Mutating a nanobody against UPF0180 protein BA_1413

The target is UPF0180 protein BA_1413/GBAA_1413/BAS1304: MRIKARIGVENSLTDVQQALKQQGHEVVTLNSEQDAQGCDCCVVTGQDSNMMGIADASIKGSVITAHGLTTDDICQQVESRT

The starting nanobody, numbered sequentially rather than by an antibody scheme: QVQLVESGGGLVQAGGSLRLSCAASESFSGIRIMGWFRQAPGPEREFVATIILSDGKTYYRNSVKGRFTISRDNAKNTVYLQMNNMKPEDTAVYYCAALYKDSKHPGVLELYWGQGTQVTVSS

Co-folded model of the target and the binder:
């Protein structure tokens, strides 16, 4: 059974945002760590972001870093964690 | 699995100092960021300080800037929180936290917590 998840995604990761929406997820744009509240997990670039604060605010206490991963890789990690 | 052990908590008079330590028990190579949070009696755990282990950049909650210093000793797999000019409002359980890279899940960093250490500031 697939359940729609609430995924925080940094503003710059537009391809990831689009792909997750197409999979039926609710996508929340991360402009601050407070935006991660209520998100099942968060996807960040891994550069200069406050990853500790984002992880703490998210439900599962984790972040997915996009650096070095394709959009398909990221979506796969999101699905395996939701 | 990473385990975090805090020490150095206790009772201190206002204006005094304490130094907290947090040692990672077995592996430091997967830890990207370490930091300190605190939870007072009441609703919410709050951010105190973080340090990025690769370059030593630090970030602080505004209310502790100038009084608290986070530092690292990579040889001992340990981070420290030096707390000076302490105030009653600093009374809380202080938690060490780490973002750890799991080699089995590409790109994923998971947040790990220590057990907490009580800090009490009396007036």
């Amino acid at each position: 059974m697939r359940i729609k998840a609430r995924i925080g995604v940094e503003n710059s990761l537009t391809d990831v945002q689009q792909a997750l929406k197409q999979q039926g997820h609710e996508v929340v744009t991360l402009n601050s760590e407070q935006d991660a509240q209520g998100c099942d997990c968060c996807v960040v670039t891994g550069q200069d972001s406050n990853m500790m604060g984002i992880a703490d605010a998210s439900i599962k206490g984790s972040v997915i870093t996009a650096h070095g991963l394709t959009t398909d890789d990221i979506c796969q990690q999101v699905e395996s964690r939701t | 699995q990473v385990q975090l052990v805090e020490s150095g908590g206790g009772l201190v008079q206002a204006g005094g100092s304490l130094r907290l330590s947090c040692a990672a028990s077995e592996s430091f190579s997967g830890i990207r960021i370490m930091g300190w949070f605190r939870q007072a009696p009441g609703p919410e755990r709050e951010f105190v300080a973080t340090i990025i282990l690769s370059d030593g950049k630090t970030y602080y909650r505004n209310s502790v800037k100038g009084r608290f210093t986070i530092s690292r000793d990579n040889a001992k797999n340990t981070v420290y929180l030096q707390m000076n000019n302490m105030k009653p409002e600093d009374t809380a359980v202080y938690y060490c936290a780490a973002l750890y890279k799991d080699s089995k899940h590409p790109g994923v960093l998971e947040l790990y917590w220590g057990q907490g250490t009580q800090v009490t500031v009396s007036s």

Nothing here is measured in a lab: every structure and every outcome is a computed prediction.

Should the binder mutation L to A at position 109 be kept, cut, or treated as indifferent?

Prediction: Cut; modelled binding is far worse. In the starting design, our first parent sequence, this CDR3 leucine rests against target M51, V63 and T65, and its backbone hydrogen bonds to that of V63. The mutant has no reliable placement on the target. Alanine could still make the backbone bond, so the missing hydrophobic bulk is the likely cause.

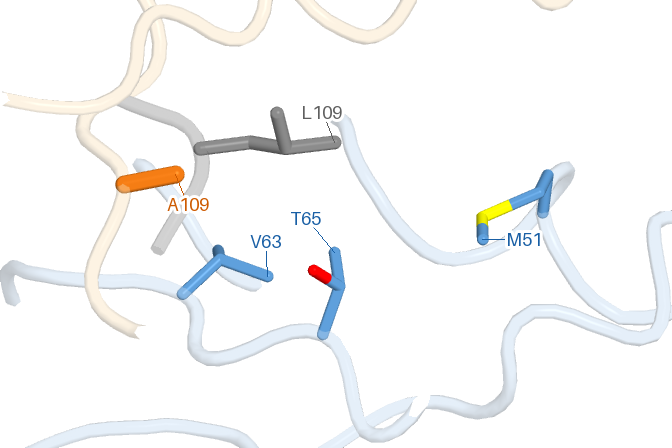
L to A at position 109, with the old side chain in gray, the new one in orange, and target M51, V63 and T65 in blue. In every panel, a dashed line is a polar contact in that particular model; the discussion ignores those that don't recur across predictions.

Is binding lost with P to Y at position 106, V to E at 108 and E to H at 110?

Prediction: Yes, predicted binding declines sharply, and the parent sequence stays. In the parent's CDR3, P106 grazes target L69 and Q77, V108 leans on target R81, and E110 forms a salt bridge with that arginine. Histidine gives up the negative charge at 110, which may matter, but the mutant's placement is too uncertain to tell.

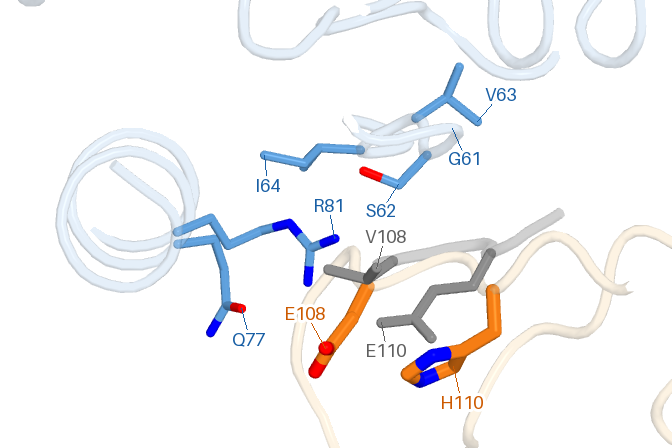
V to E at 108 and E to H at 110, overlaid on the parent's pose near target S62, V63 and R81.

Do I to T at position 33, L to Y at 99, L to I at 109 and L to N at 111 tighten or loosen the complex?

Prediction: They greatly loosen the modelled complex and are dropped. Binder I33 and L99 cover target M51 and M52 in the parent, L109 also reaches M51, and L111 lies against target A55 and D56. Three of these greasy side chains become more polar, a plausible reason why no convincing pose remains.

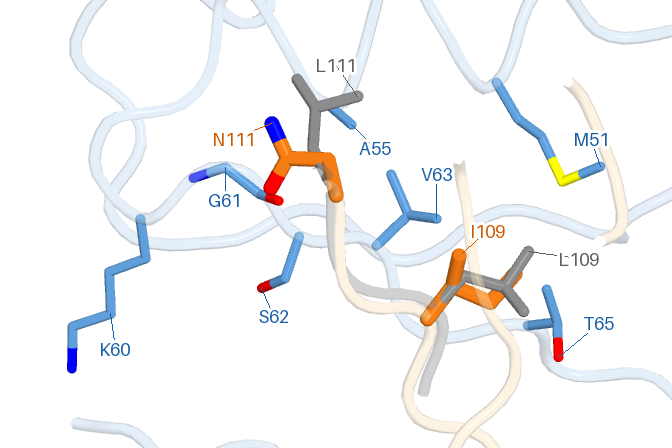
L to I at 109 and L to N at 111, overlaid on the parent's pose near target M51, A55, G61 and V63.

What is the verdict on L to I at position 99 alone: tighter, looser, or the same?

Prediction: Much looser in the model, so leucine stays. Binder L99 touches both M51 and M52 on a target helix, while the isoleucine mutant cannot be placed with confidence. The two side chains are equal in size, but isoleucine branches closer to the backbone, suggesting that shape matters here.

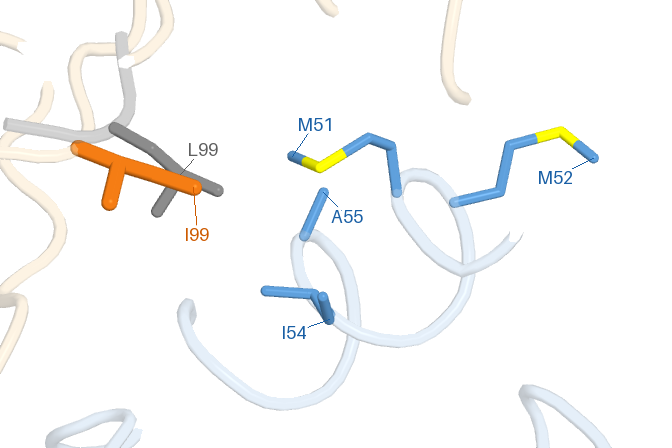
L to I at 99, beside target M51, M52, I54 and A55.

What is the call on G to Y at position 107 with L to Y at 109: keep, cut, or indifferent?

Prediction: Keep; computed binding improves, and this mutant becomes the parent sequence. Both positions retain their backbone hydrogen bonds, to target T65 and V63 respectively. Binder Y107 adds packing against target G68 and L69, while Y109 still lies on T65 but packs less broadly than leucine. The new surface at 107 may drive the gain, though the mutations are not tested separately.

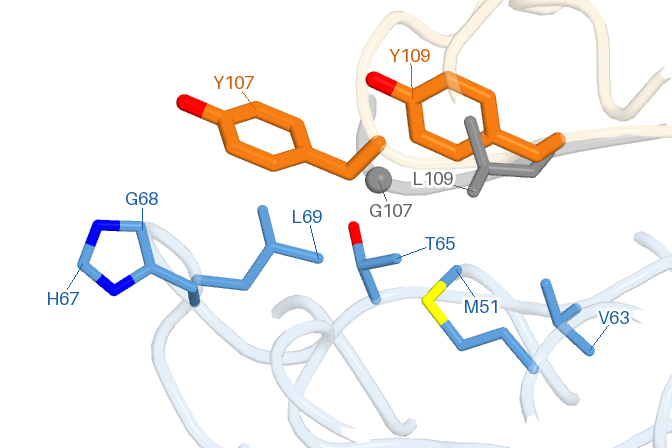
G to Y at 107 and L to Y at 109, beside target V63, T65, G68 and L69.

Is binding lost with R to M at position 32, M to N at 34, Y to R at 109 and L to R at 111?

Prediction: Yes, expected binding falls steeply, and the mutant is discarded. In the parent's CDR1, R32 contacts target G46 and M51, and M34 brushes target M52. Binder Y109 covers target T65, while L111 covers M52, A55 and D56. No dependable pose emerges, perhaps because two charged arginines are costly to bury in these packing positions.

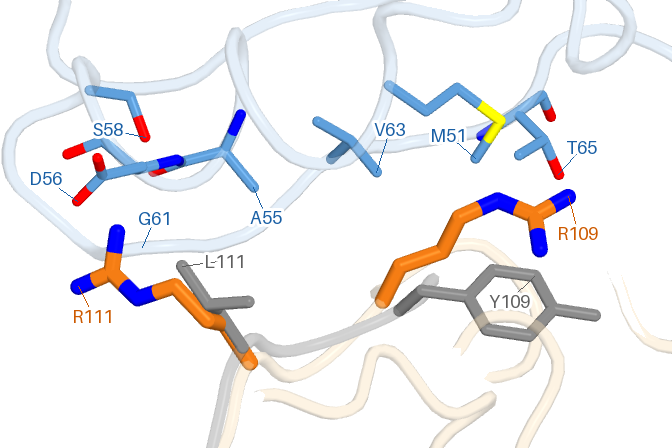
Y to R at 109 and L to R at 111, overlaid on the parent's pose near target A55, D56, V63 and T65.

Does the complex tighten or loosen with R to W at position 32, M to I at 34, A to W at 98 and L to W at 99?

Prediction: The modelled complex loosens severely, so the parent stands. All four original residues sit on or near target M51 and M52. The mutant's position is unresolved, and three tryptophans may simply overcrowd that small patch.

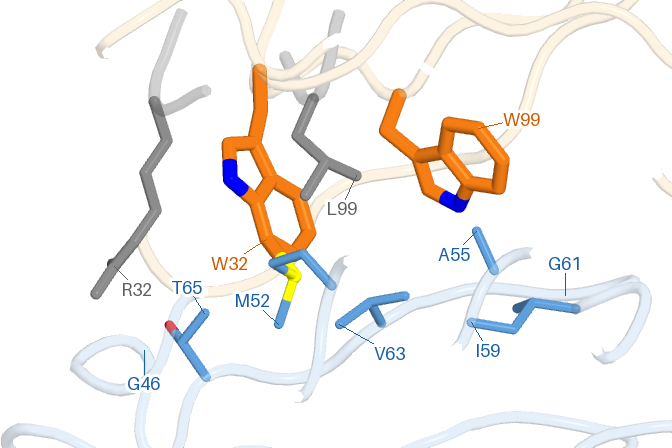
R to W at 32 and L to W at 99, with target G46, M52, A55 and V63.

Is binding tighter, looser, or the same with G to Y at position 35, L to W at 99, V to D at 108 and E to W at 110?

Prediction: Far looser as computed, and nothing carries forward. Binder G35 and L99 lie by target M52, where large rings could clash. The other two mutations replace the residues that pack against and pair with target R81. Without a trustworthy pose, either site could be responsible.

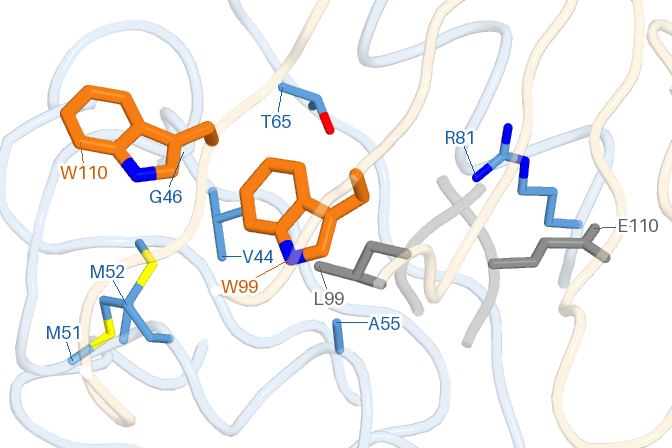
L to W at 99 and E to W at 110, with target M51, M52, A55 and R81.

Keep, cut, or indifferent: Y to W at position 59, L to G at 99 and L to M at 111?

Prediction: Cut; predicted binding is much worse. In the parent, binder Y59 meets target S49, while L99 and L111 share the helix around target M52. The mutant finds no clear placement. Glycine removes the side chain at 99 entirely, making it a natural suspect.

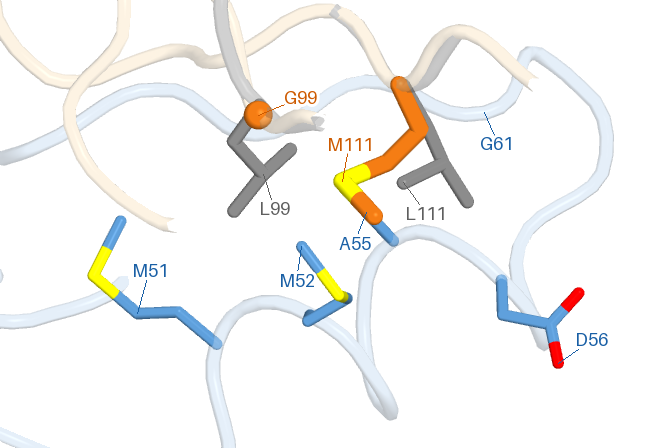
L to G at 99 and L to M at 111, overlaid on the parent's pose near target M51, M52, A55 and D56.

Is binding lost with Y to N at position 107?

Prediction: No, modelled binding improves, and N107 joins the parent sequence. It gives up tyrosine's contact with target G68 but keeps the packing against L69 and the backbone bonds to T65. It also adds hydrogen bonds to the target's T65 side chain and the backbone of T65 and H67. A small amide that both donates and accepts hydrogen bonds seems well suited to this spot, where a target strand runs into a loop.

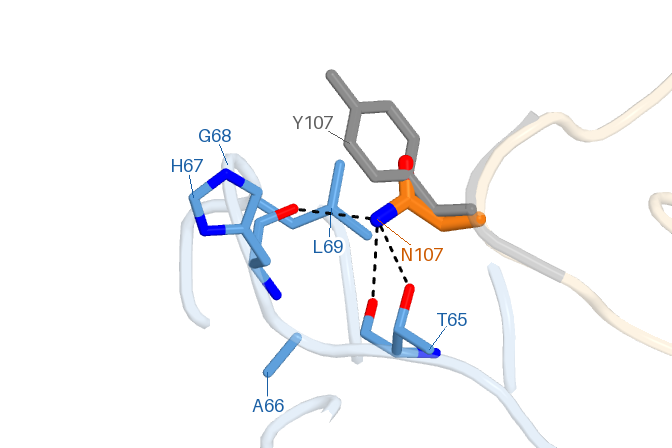
Y to N at 107, beside target T65, H67, G68 and L69.

Do R to A at position 32, I to P at 33, N to D at 107 and Y to G at 109 tighten or loosen the complex?

Prediction: They loosen the computed complex drastically and are rejected. In the parent, binder R32 forms a salt bridge with target D48, I33 touches D48 and M52, and Y109 covers M51 and T65. Alanine and glycine strip away side chains, proline constrains CDR1, and aspartate lacks the hydrogen bond donor of N107. Any of these could explain why no credible pose is found.

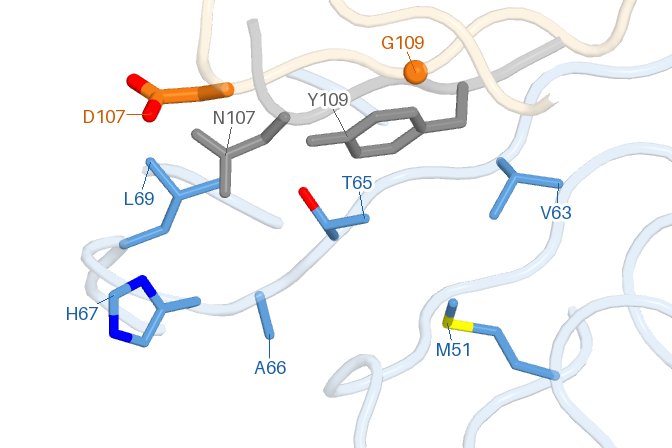
N to D at 107 and Y to G at 109, with target M51, V63, T65 and H67.

What is the verdict on T to S at position 50, K to R at 57, D to Q at 102 and Y to L at 109: tighter, looser, or the same?

Prediction: Tighter in the model, giving a new parent sequence. In CDR2, S50 sits more firmly on target M52, and R57 hydrogen bonds to the backbone of target G46 and Q47, where lysine had no lasting contact. Binder Q102 just reaches target R81, and the restored L109 trades packing on M51 for V63. Elsewhere, binder I33, F37 and F47 gain contacts while R32 loses its own, so no single mutation can claim the improvement.

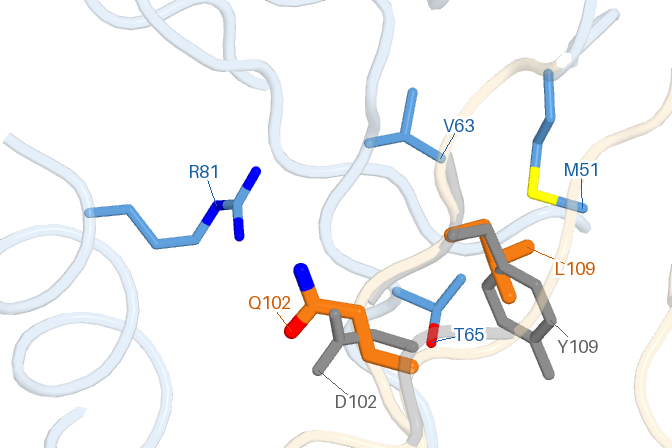
Y to L at 109 and D to Q at 102, with target M51, V63, T65 and R81.

What is the call on R to Y at position 32, I to M at 33, I to T at 52 and H to L at 105: keep, cut, or indifferent?

Prediction: Keep; expected binding improves, and all four carry forward. Binder Y32 settles on target M51 where arginine was idle, and M33 covers both target methionines as isoleucine did. Binder L105 swaps a hydrogen bond with target Q77 for packing, and binder position 52 stays out of contact. Fuller coverage of M51 may outweigh some packing lost elsewhere on target M52 and A55.

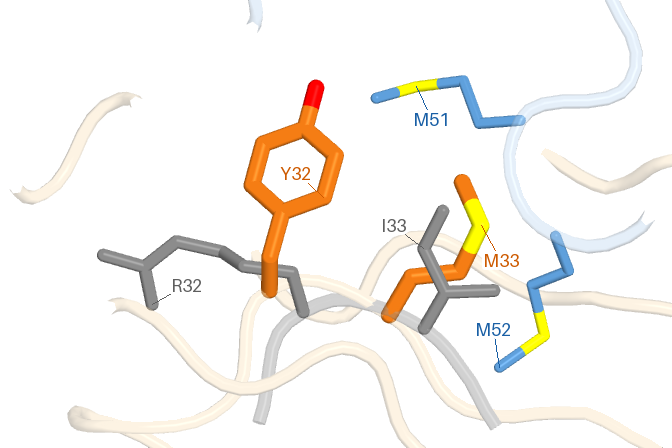
R to Y at 32 and I to M at 33, beside target M51 and M52.

Is binding lost with Y to M at position 32, M to I at 33, Y to R at 59 and E to D at 110?

Prediction: Yes, predicted binding declines, so the parent is retained. Binder R59 adds hydrogen bonds to the backbone of target D48 and S49, and D110 makes a salt bridge to target R81, which E110 only skims in this parent. However, binder M32 lets go of target M51, and binder S50 slips off target M52, although I33 holds both. The new polar contacts apparently do not repay the lost packing.

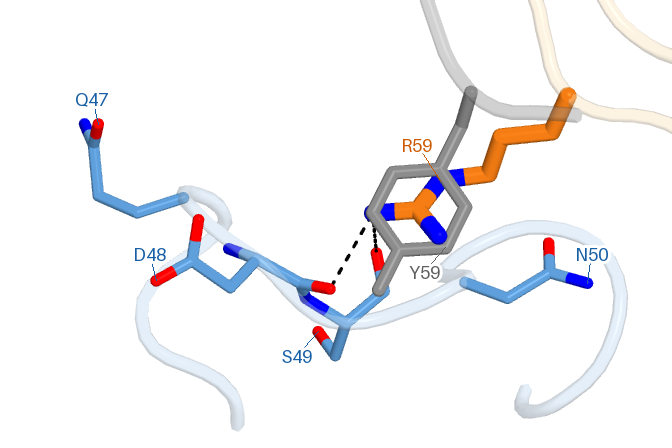
Y to R at 59, beside target Q47, D48, S49 and N50.

Does the complex tighten or loosen with L to I at position 53, Y to L at 59 and Y to H at 100?

Prediction: The modelled complex tightens, and the mutant becomes the parent sequence. Binder L59 rests on target N50 just as tyrosine did, and positions 53 and 100 make no stable target contact before or after. Binder R57 gains a hydrogen bond to target Q47, but the mutated residues' own contacts do not explain the result.

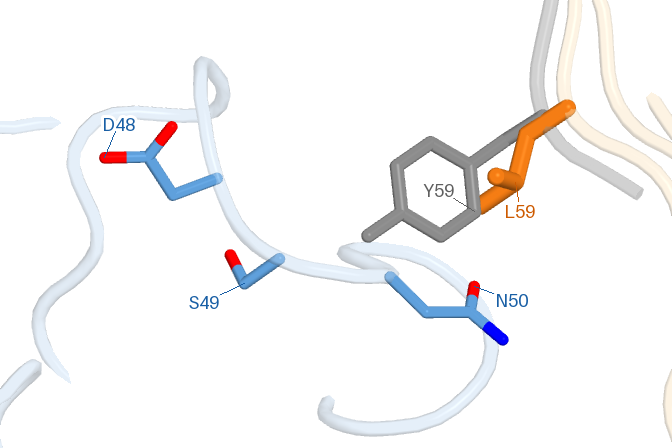
Y to L at 59, beside target D48, S49 and N50.

Is binding tighter, looser, or the same with A to V at position 98 and L to A at 99?

Prediction: Looser as computed, so both are dropped. Position 98 only grazes target M52 either way, while A99 loses target M51 and scarcely reaches M52. Binder L109 picks up M51, but binder S50 and R57 lose contacts. Alanine is probably too short to do leucine's job.

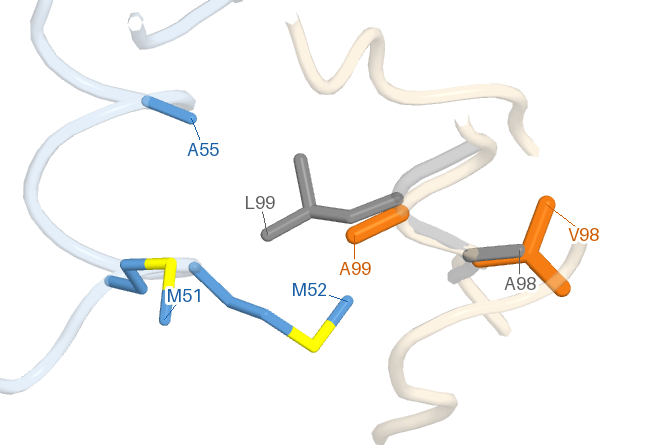
A to V at 98 and L to A at 99, beside target M51, M52 and A55.

Keep, cut, or indifferent: R to K at position 57, L to F at 99 and L to V at 105?

Prediction: Cut; modelled binding worsens greatly. Binder F99 touches target M51 and A55 but leaves M52, K57 exchanges target Q47 for a salt bridge with D48, and V105 hardly reaches target Q77. The whole binder shifts. Despite some new contacts, its framework loses F37 against target M52, F47 against N50, and the salt bridge from R45 to D56. The larger ring may be pushing it out of place.

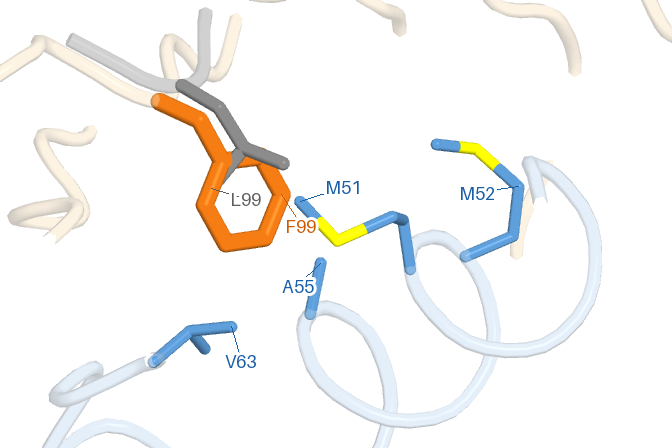
L to F at 99, beside target M51, M52, A55 and V63.

Is binding lost with R to H at position 57, L to F at 99 and N to F at 107?

Prediction: Yes, predicted binding drops a long way, and the parent remains. Binder F99 extends its packing to target A55 and V63, but binder M33 comes off target M51 and S50 comes off M52. Binder F107 keeps the backbone bonds while losing asparagine's side chain bonds to target T65 and H67, and H57 merely rests against target Q47. Extra aromatic contact seems a poor exchange for those hydrogen bonds and the original fit.

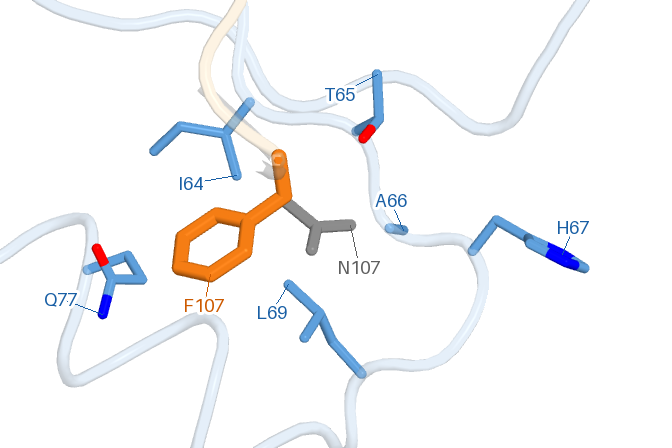
N to F at 107, beside target T65, H67, L69 and Q77.

The best design overall is the parent sequence that gained I53, L59 and H100, predicted to bind far better than the start and with a confidently modelled interface: QVQLVESGGGLVQAGGSLRLSCAASESFSGIYMMGWFRQAPGPEREFVASITISDGRTLYRNSVKGRFTISRDNAKNTVYLQMNNMKPEDTAVYYCAALHKQSKLPNVLELYWGQGTQVTVSS

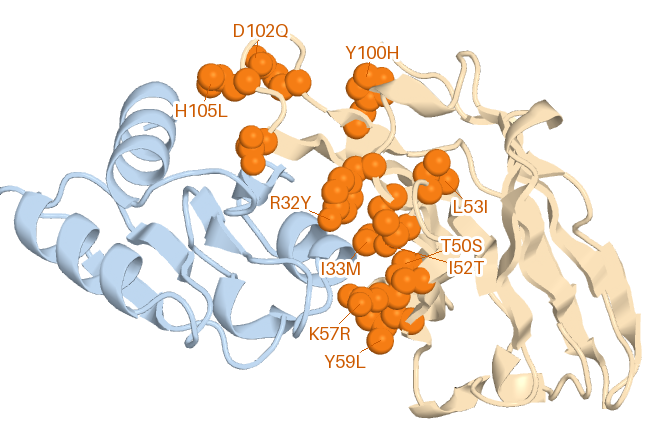
The final complex, with the target in pale blue, the binder in pale orange, and side chains that differ from the start as orange spheres.

The predictions favor a closely fitted, mostly hydrophobic cover over target M51 and M52, supplied by binder Y32, M33, F37, F47, S50 and L99. Leucine at 99 looks especially important. Even isoleucine does far worse, and every mutant with a smaller or aromatic residue there also loses, though always alongside other mutations.

They also favor a CDR3 that pairs its backbone with target T65, V63 and G61 through positions 107, 109 and 111. Asparagine is preferred at 107, apparently for its extra hydrogen bonds. Position 109 wants a substantial packing side chain, leucine or tyrosine, and every retained design has leucine at 111 against target A55 and D56.

Around this core, the favored design pairs binder E110 and V108 with target R81, binder R45 and W113 with target D56, and binder R57 with target Q47, while its L59 and L105 rest on target N50 and Q77. The predictions argue against shrinking the core leucines or making them polar, crowding the target methionines with large rings at 99, and trading core packing for polar contacts at the rim.